Target, a Cyanophyceae FHA domain-containing protein: MITCTACGYDQNLDNTEFCTICGSELPVAVATSPTTPHSTSPTIIQPTVLPTPETNYPPVDTQSYPGNTSTTAKLLPKQTNAPLPEFIIENNAVVGIFDQDTGPVDIDLETFFGGETVSRNHAEIYWESGMWKVKDLGSTNGVFIKNQGQTRFSSRITVPTLLKSDDEVAFGKVRFVFKNI

Starting design, a 92-residue helical minibinder: PPEEPLDEEELEALREYLAILRKYFPVQARLVEMHYRESRTPEEFYEAIFRIYKVLLRNYPSDSVPRELLRIMFKFWEFYKRHKEERRRRQQ

Predicted structure:
């Protein structure tokens, strides 16, 4: 465990580059640390989650026809114990990994199992002309779709491709179910 | 504070960002304020903001981090690129 010299938090994992509380850069020296990892739960860092906005605002039924959701969609992870239960997409989302050279992304997969296969600007999911589409933004490991009813993922996509509710989509090795809302 | 002052558009985005952080992540709000005081250039300041934001995403479910913070992060990214380009131009 590494102690942050800026804020004093002492439960930073070894090899962590930045303090989990303050974001300050951690020293590289690993003390033979008297730390016990008995602070079992970094979940104390689930502190006061935002009280509201996303709690279930129901995009209830804005102008949606049966089977047609306007501009909201979800990605639901297929891996067990995913870092997040879902991502909400409004109009569009860039999938990737935040990096200071390439900028923020809407859906950051760094902490997901298989996230090391995800490019910083991997893909974009977007609403266009009444349908959801996904396109590869030049990823190293590709974007793949398994349409509902199929047993295997496609070859990697090479053009913007329709994404329908209940299709599976993979960014490198990280897989999701797509839902339009 | 950065030696080149942030312009009004940047300060407005920062105030909006801090208002949200103070409500939901007050420790991080204080850290952003500390980095504003300590940074010598706007680039250094924005880099600290990006690190703090990435740490928030690593340690909190991203659906618990207000989407407005992400929107403002895109603004900070544009400001950051602008400062880097201006510095590059001055150095030729």
């Amino acid at each position: 465990m590494i102690t942050c010299t800026a804020c004093g938090y002492d439960q930073n994992l070894d090899n962590t580059e930045f303090c989990t509380i303050c974001g300050s850069e951690l020293p590289v020296a690993v003390a033979t640390s008297p730390t016990t990892p008995h602070s079992t739960s970094p979940t104390i860092i689930q502190p006061t989650v935002l009280p509201t906005p996303e709690t279930n605002y129901p995009p209830v039924d804005t102008q949606s026809y049966p089977g047609n959701t306007s501009t909201t969609a979800k990605l639901l992870p297929k891996q067990t114990n995913a870092p997040l239960p879902e991502f909400i997409i409004e109009n569009n989302a860039v999938v990737g990994i935040f990096d200071q050279d390439t900028g923020p992304v809407d859906i950051d997969l760094e902490t997901f199992f298989g996230g090391e296969t995800v490019s910083r600007n991997h893909a974009e999911i977007y609403w266009e002309s009444g349908m959801w589409k996904v396109k590869d933004l030049g990823s190293t490991n590709g974007v793949f779709i398994k349409n509902q009813g199929q047993t295997r993922f496609s070859s990697r996509i090479t053009v913007p491709t329709l994404l329908k509710s209940d299709d599976e989509v993979a960014f490198g090795k990280v897989r999701f179910v797509f839902k339009n809302i | 504070p950065p030696e080149e002052p942030l312009d009004e558009e940047e300060l407005e985005a920062l105030r909006e960002y801090l208002a949200i952080l103070r409500k939901y992540f007050p420790v991080q709000a204080r850290l952003v304020e500390m980095h504003y005081r300590e940074s010598r250039t706007p680039e250094e300041f924005y880099e600290a903001i990006f690190r703090i934001y990435k740490v928030l995403l690593r340690n909190y479910p991203s659906d618990s981090v207000p989407r407005e913070l992400l929107r403002i992060m895109f603004k900070f990214w544009e400001f950051y690129k602008r400062h880097k380009e201006e510095r590059r131009r001055r150095q030729q």

The site on the target consists mostly of loops, plus the strand residues Phe87 and Ile88. It includes Pro83, Leu84 and Glu86, a largely polar and acidic stretch from Phe98 to Thr111, and a small patch formed by Ala6, Cys7 and Ile21 to Ser24. All structures and outcomes here are computed predictions rather than measurements, so real binding may differ.

Each step is compared with the reference, meaning the best design so far. At first that is the starting design, which has no reliable placement on the target.

Step 1 changes binder Leu70 to Val in helix 4, where the leucine has no assignable contacts. The calculation disfavors it. The variant also lacks a dependable pose, so contacts cannot explain why the smaller, β-branched side chain fares worse.

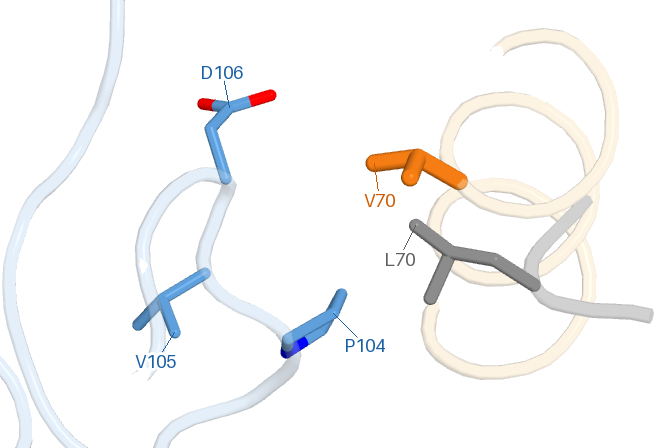
Binder Leu70 to Val near target Pro104, Val105 and Asp106, with the old side chain gray, the new one orange and target residues blue. Each close-up shows one of several predicted models, with close polar atoms joined by dashes; a bond that most other predictions lack is treated as absent in the text.

Step 2 takes binder Lys54 to Met in helix 3, again with no known partner for the old residue. The result is a predicted loss, and the binder remains unplaced. Giving up a positive charge may be costly against an acidic site, though that is only an inference.

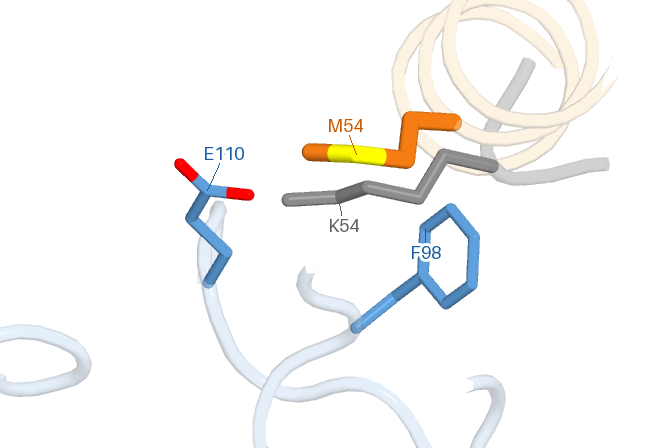
Binder Lys54 to Met, with target Phe98 and Glu110.

In step 3, binder Arg67 to Glu reverses a charge in helix 4, at a residue with no established contacts. The modelled interaction gets weaker. No trustworthy pose emerges, so repulsion from the target's carboxylates is just a possibility.

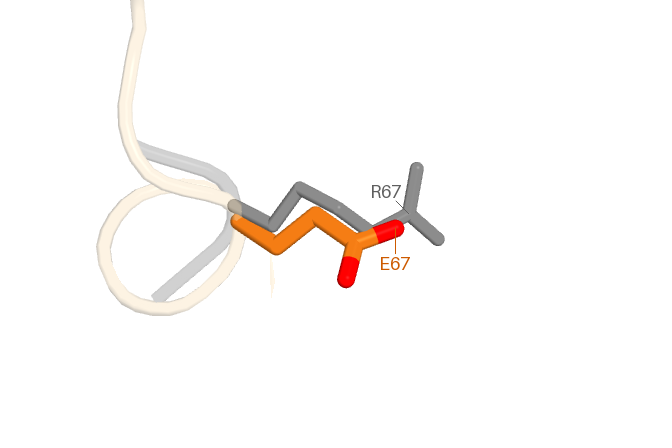
Binder Arg67 to Glu in superimposed designs, with no target residue near enough to draw.

Step 4 combines three binder substitutions: Val55 to Gln in helix 3, Ser62 to Phe in the following loop, and Leu70 to His. None of the old residues has a defined partner. The set is disfavored by the calculation. With the complex still uncertain, the cost cannot be traced to any one change.

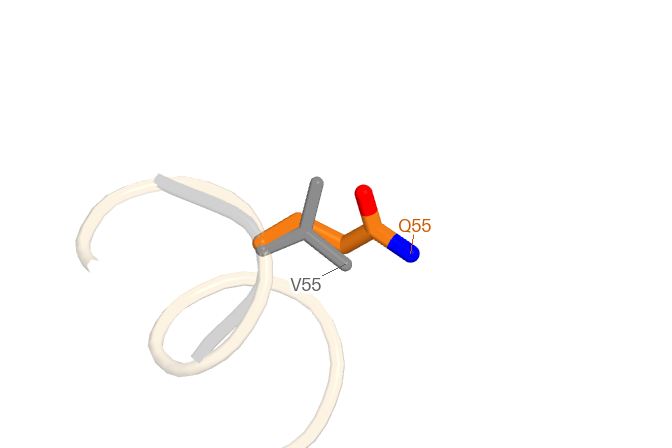
Binder Val55 to Gln in superimposed designs, with no target residue within drawing range.

Step 5 swaps isomers in helix 3, binder Ile52 to Leu, with no contact known for the isoleucine. The prediction is essentially unchanged, and the starting design stays the reference. Leu52 does rest against target Ile21, but this hydrophobic contact brings no evident advantage.

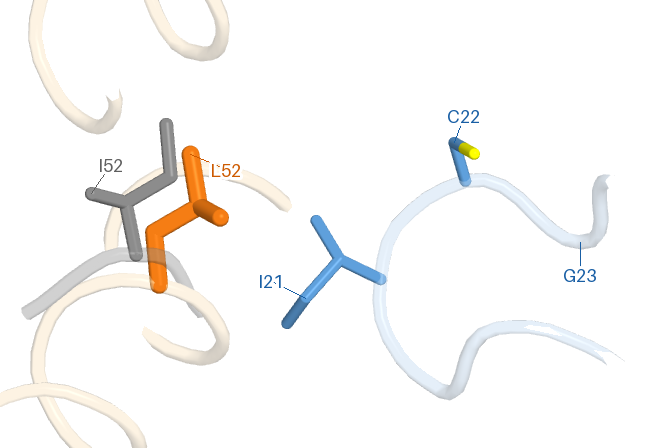
Binder Ile52 to Leu beside target Ile21, Cys22 and Gly23.

Step 6 changes binder Val55 to Tyr, the valine likewise having no defined contacts. This is a predicted gain, and Tyr55 is carried forward. The binder now has a defined pose, with the tyrosine lying against target Ala6, Cys22 and Ser24. A broad ring probably covers these small residues in a way valine cannot. The earlier glutamine also lacks a ring, but its accompanying substitutions blur that comparison.

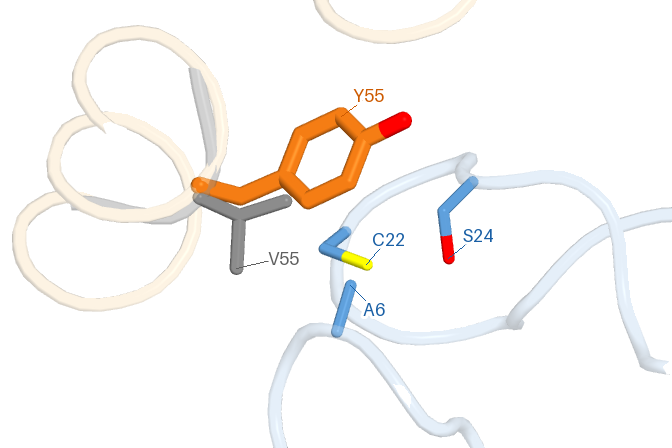
Binder Val55 to Tyr in superimposed designs, with target Ala6, Cys22 and Ser24.

Step 7 takes binder Arg67 to Trp. In the reference, the arginine only grazes target Ile88. The modelled interaction gets much weaker, and the binder loses its defined placement. So light a contact does not explain so large an effect. Since both Glu and Trp lose here, the positive charge or a flexible, water-compatible basic side chain may matter.

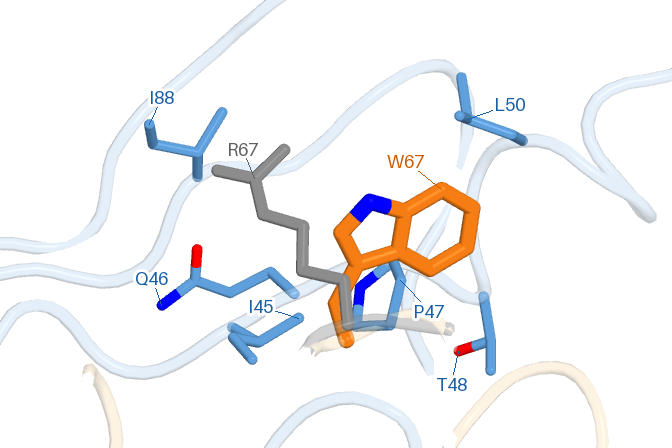
Binder Arg67 to Trp in superimposed designs, with target Ile45 through Thr48, Leu50 and Ile88.

Step 8 makes binder Met34 to His in helix 2, Lys54 to His and Ser62 to Phe. Met34 sits against target Thr20, and Ser62 against target Leu84. Lys54 hydrogen-bonds to the backbone of target Phe98 and forms a salt bridge with target Glu110. A large predicted loss follows, leaving no reliable pose. Histidine is shorter than lysine and mostly neutral, so it probably cannot keep both polar links, although the other changes may contribute.

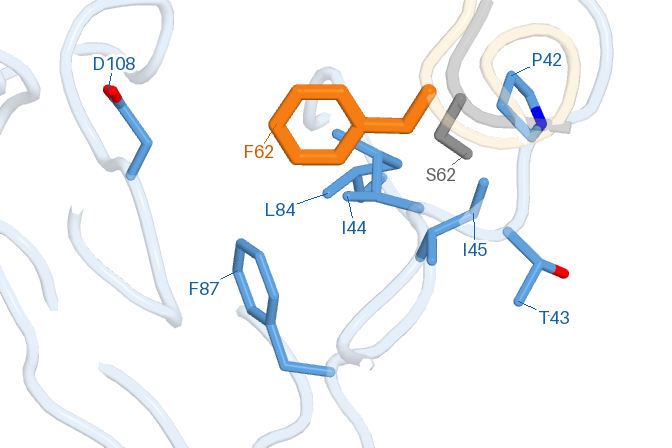
Binder Ser62 to Phe in superimposed designs, with target Pro42 through Ile45, Leu84, Phe87 and Asp108.

Step 9 combines binder Glu47 to Phe and Lys54 to Gln in helix 3 with Met73 to Glu in helix 4. The old residues respectively touch target Gln100, link target Phe98 and Glu110, and brush target Pro104. The calculation strongly disfavors the set, and the pose becomes uncertain. Glutamine cannot form the salt bridge, which fits the other losses on replacing Lys54, but this step does not separate the three effects.

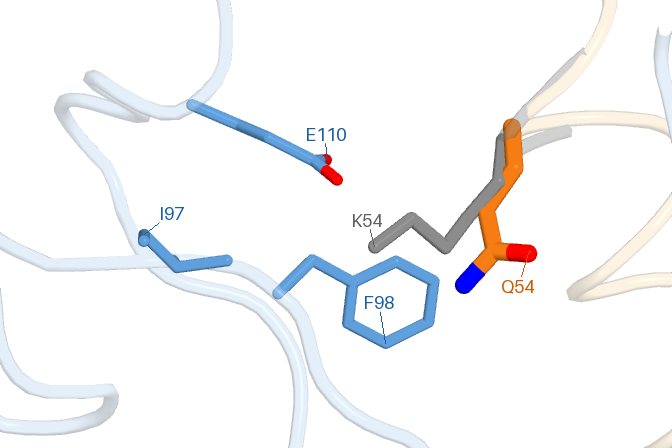
Binder Lys54 to Gln in superimposed designs, with target Ile97, Phe98 and Glu110.

Step 10 changes binder Pro66 to Arg, early in helix 4, where the proline makes no consistent target contact. The modelled interaction gets much stronger, and Arg66 joins Tyr55 in the reference. The arginine lies along target Leu84 and Phe87 and hydrogen-bonds to the backbone of target Asp106. It likely suits this spot because its long stem meets hydrophobic surface while its tip donates hydrogen bonds. Removing proline may also alter the helix.

The binder shifts as well. Its Leu57 backbone gains a hydrogen bond to target Thr111, and its Arg58 now touches target Cys7 and bonds to that backbone. Meanwhile binder Ser62 and Trp77 lose their packing against target Leu84 and Gln100, respectively.

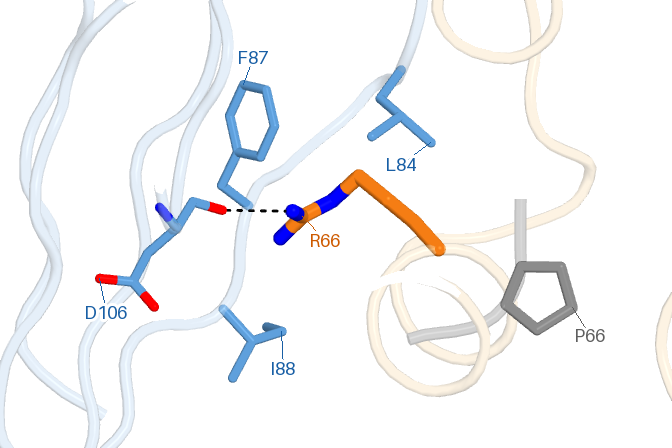
Binder Pro66 to Arg in superimposed designs, with target Leu84, Phe87, Ile88 and Asp106.

Step 11 brings binder Met34 to Arg, Arg58 to Pro and Leu70 to Val. Met34 contacts target Thr20, and Leu70 contacts target Asp106. Arg58, in the loop after helix 3, leans on target Cys7 and hydrogen-bonds to the target backbone at Ala6 and Cys7. The calculation favors the combination, and all three are kept. Arg34 has no stable target partner, Pro58 sits against target Thr111, and Val70 just skims target Val105 and Asp106.

The pose moves again. Binder Tyr53, Met73 and Phe74 gain contacts with target Asp108, Phe98 and Asp106, respectively, while binder Leu31 and His35 release target Thr20 and binder Arg51 leaves target Tyr9. Closer seating on the target's long loop may outweigh those losses. No single substitution can be credited, and Leu70 to Val alone is disfavored in the starting design.

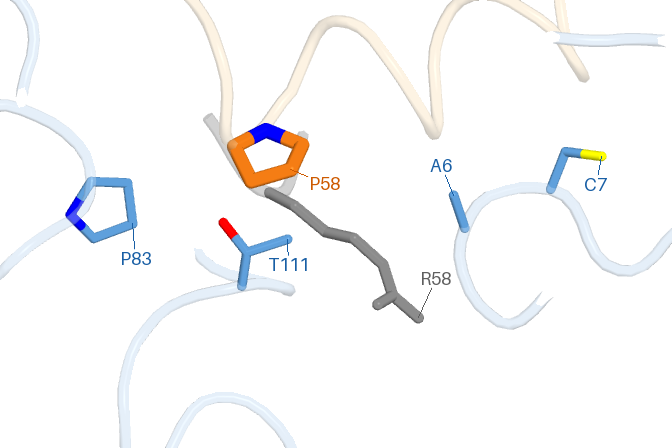
Binder Arg58 to Pro, with target Ala6, Cys7, Pro83 and Thr111.

Step 12 takes binder Trp77 to His in helix 4, where the indole covers target Thr102, Gly103 and Pro104. The predicted loss is large. His77 still touches target Gly103 and Pro104 and adds hydrogen bonds to the target backbone at Gln100 and Gly103. However, the binder shifts, and its Tyr53 and Met73 no longer pack against target Asp108 and Phe98. A wide aromatic face seems more valuable here than extra hydrogen bonds, which must compete with water.

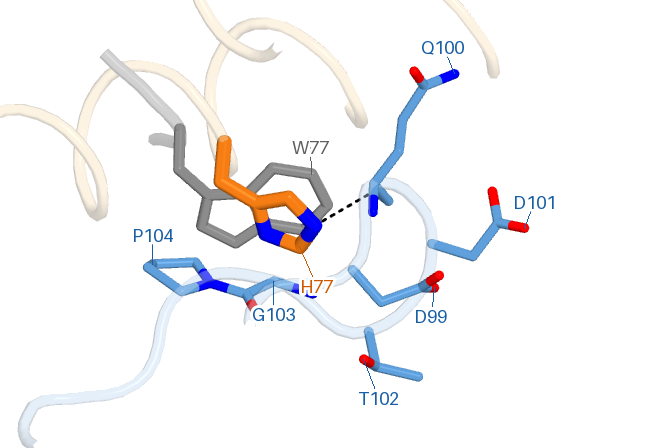
Binder Trp77 to His beside the target loop from Asp99 to Pro104.

Step 13 changes binder Ser64 to Thr, Arg66 to Glu and Phe74 to Val, all in helix 4. Ser64 has no persistent target contact, Arg66 engages target Leu84, Phe87 and Asp106, and Phe74 covers target Pro104, Val105 and Asp106. The modelled interaction gets far weaker, and no dependable pose remains. Glutamate cannot donate arginine's hydrogen bond and may repel target Asp106, while valine offers less surface than phenylalanine. Either could be responsible, and the threonine's effect is unknown.

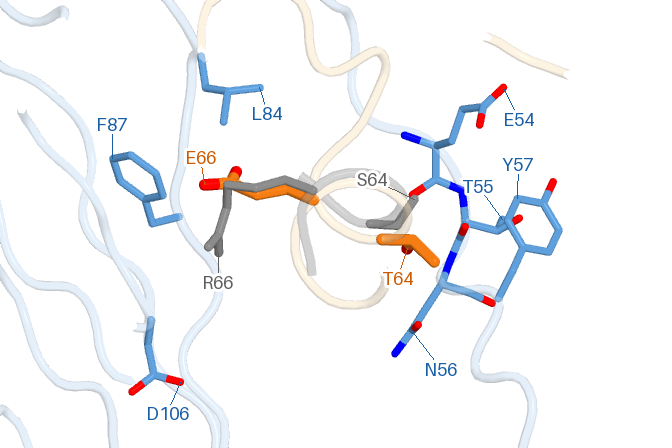
Binder Arg66 to Glu and Ser64 to Thr in superimposed designs, with target Glu54 through Tyr57, Leu84, Phe87 and Asp106.

Step 14 makes binder Ser62 to Thr, where the serine now lightly touches target Leu84. The calculation is indifferent, so the reference stands. The pose shifts, but threonine makes the same glancing contact, suggesting that its extra methyl finds little to do.

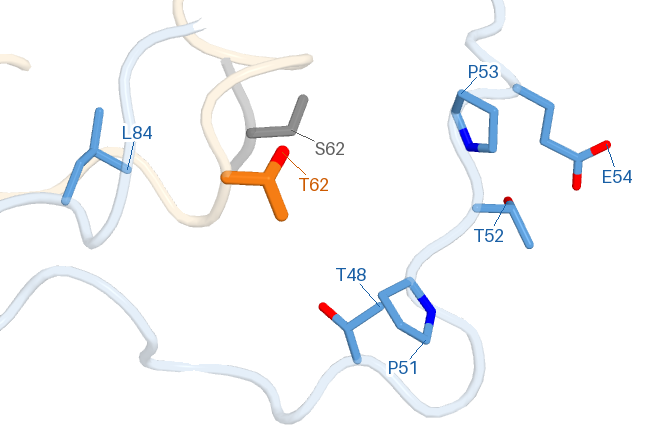
Binder Ser62 to Thr, with target Thr48, Pro51 through Glu54, and Leu84.

Step 15 changes binder Phe50 to Val in helix 3, where the ring meets target Phe98 and Gln100. The predicted result is about level, and Phe50 stays. Val50 retains only the Phe98 contact. As the pose adjusts, binder Trp77 replaces binder Met73 against target Phe98, and binder Tyr80 loses its packing and hydrogen bond with target Gln100. The new tryptophan contact may offset what is lost.

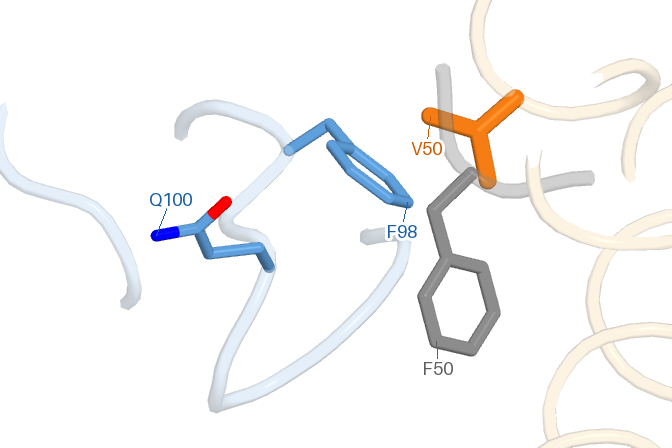
Binder Phe50 to Val, with target Phe98 and Gln100.

The best design overall comes from step 11 and carries Met34 to Arg, Val55 to Tyr, Arg58 to Pro, Pro66 to Arg and Leu70 to Val. It is a large predicted gain over the start, with a confidently modelled interface.

Its sequence: PPEEPLDEEELEALREYLAILRKYFPVQARLVERHYRESRTPEEFYEAIFRIYKYLLPNYPSDSVRRELVRIMFKFWEFYKRHKEERRRRQQ

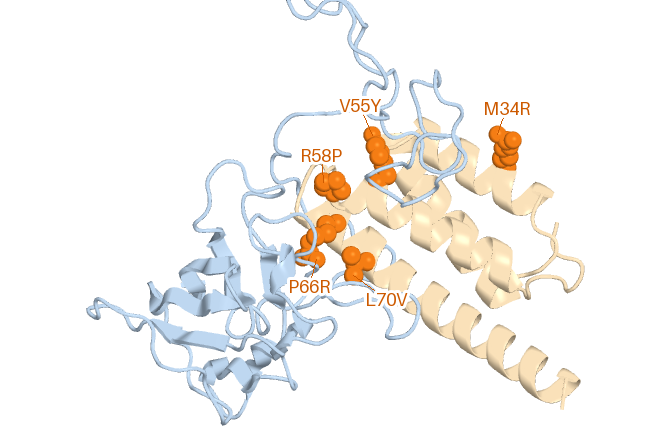
The whole final complex, with the target pale blue, the binder pale orange and the side chains that differ from the start as orange spheres.

Against this target, the predictions favor an interface carried by binder helices 3 and 4. Single substitutions best support three binder residues: Arg66, long and able to donate hydrogen bonds, at target Leu84, Phe87 and Asp106; aromatic Tyr55 at target Cys22 and Ser24; and broad Trp77 over target Thr102 to Pro104. The calculations also favor keeping binder Lys54, facing target Glu110 and the Phe98 backbone, and binder Arg67 beside target Ile88.

Other modelled contacts are not tested individually: binder Phe74 on target Pro104 to Asp106, binder Tyr53 on target Phe98 and Asp108, binder Pro58 on target Thr111, and binder Asp63 bonding to the backbone of target Ile88. There is room for a smaller hydrophobic residue at binder position 50 and for threonine at 62. The predictions argue against removing the binder's positive side chains at 54, 66 or 67, and against trading the large ring at 77 for a smaller, more polar one.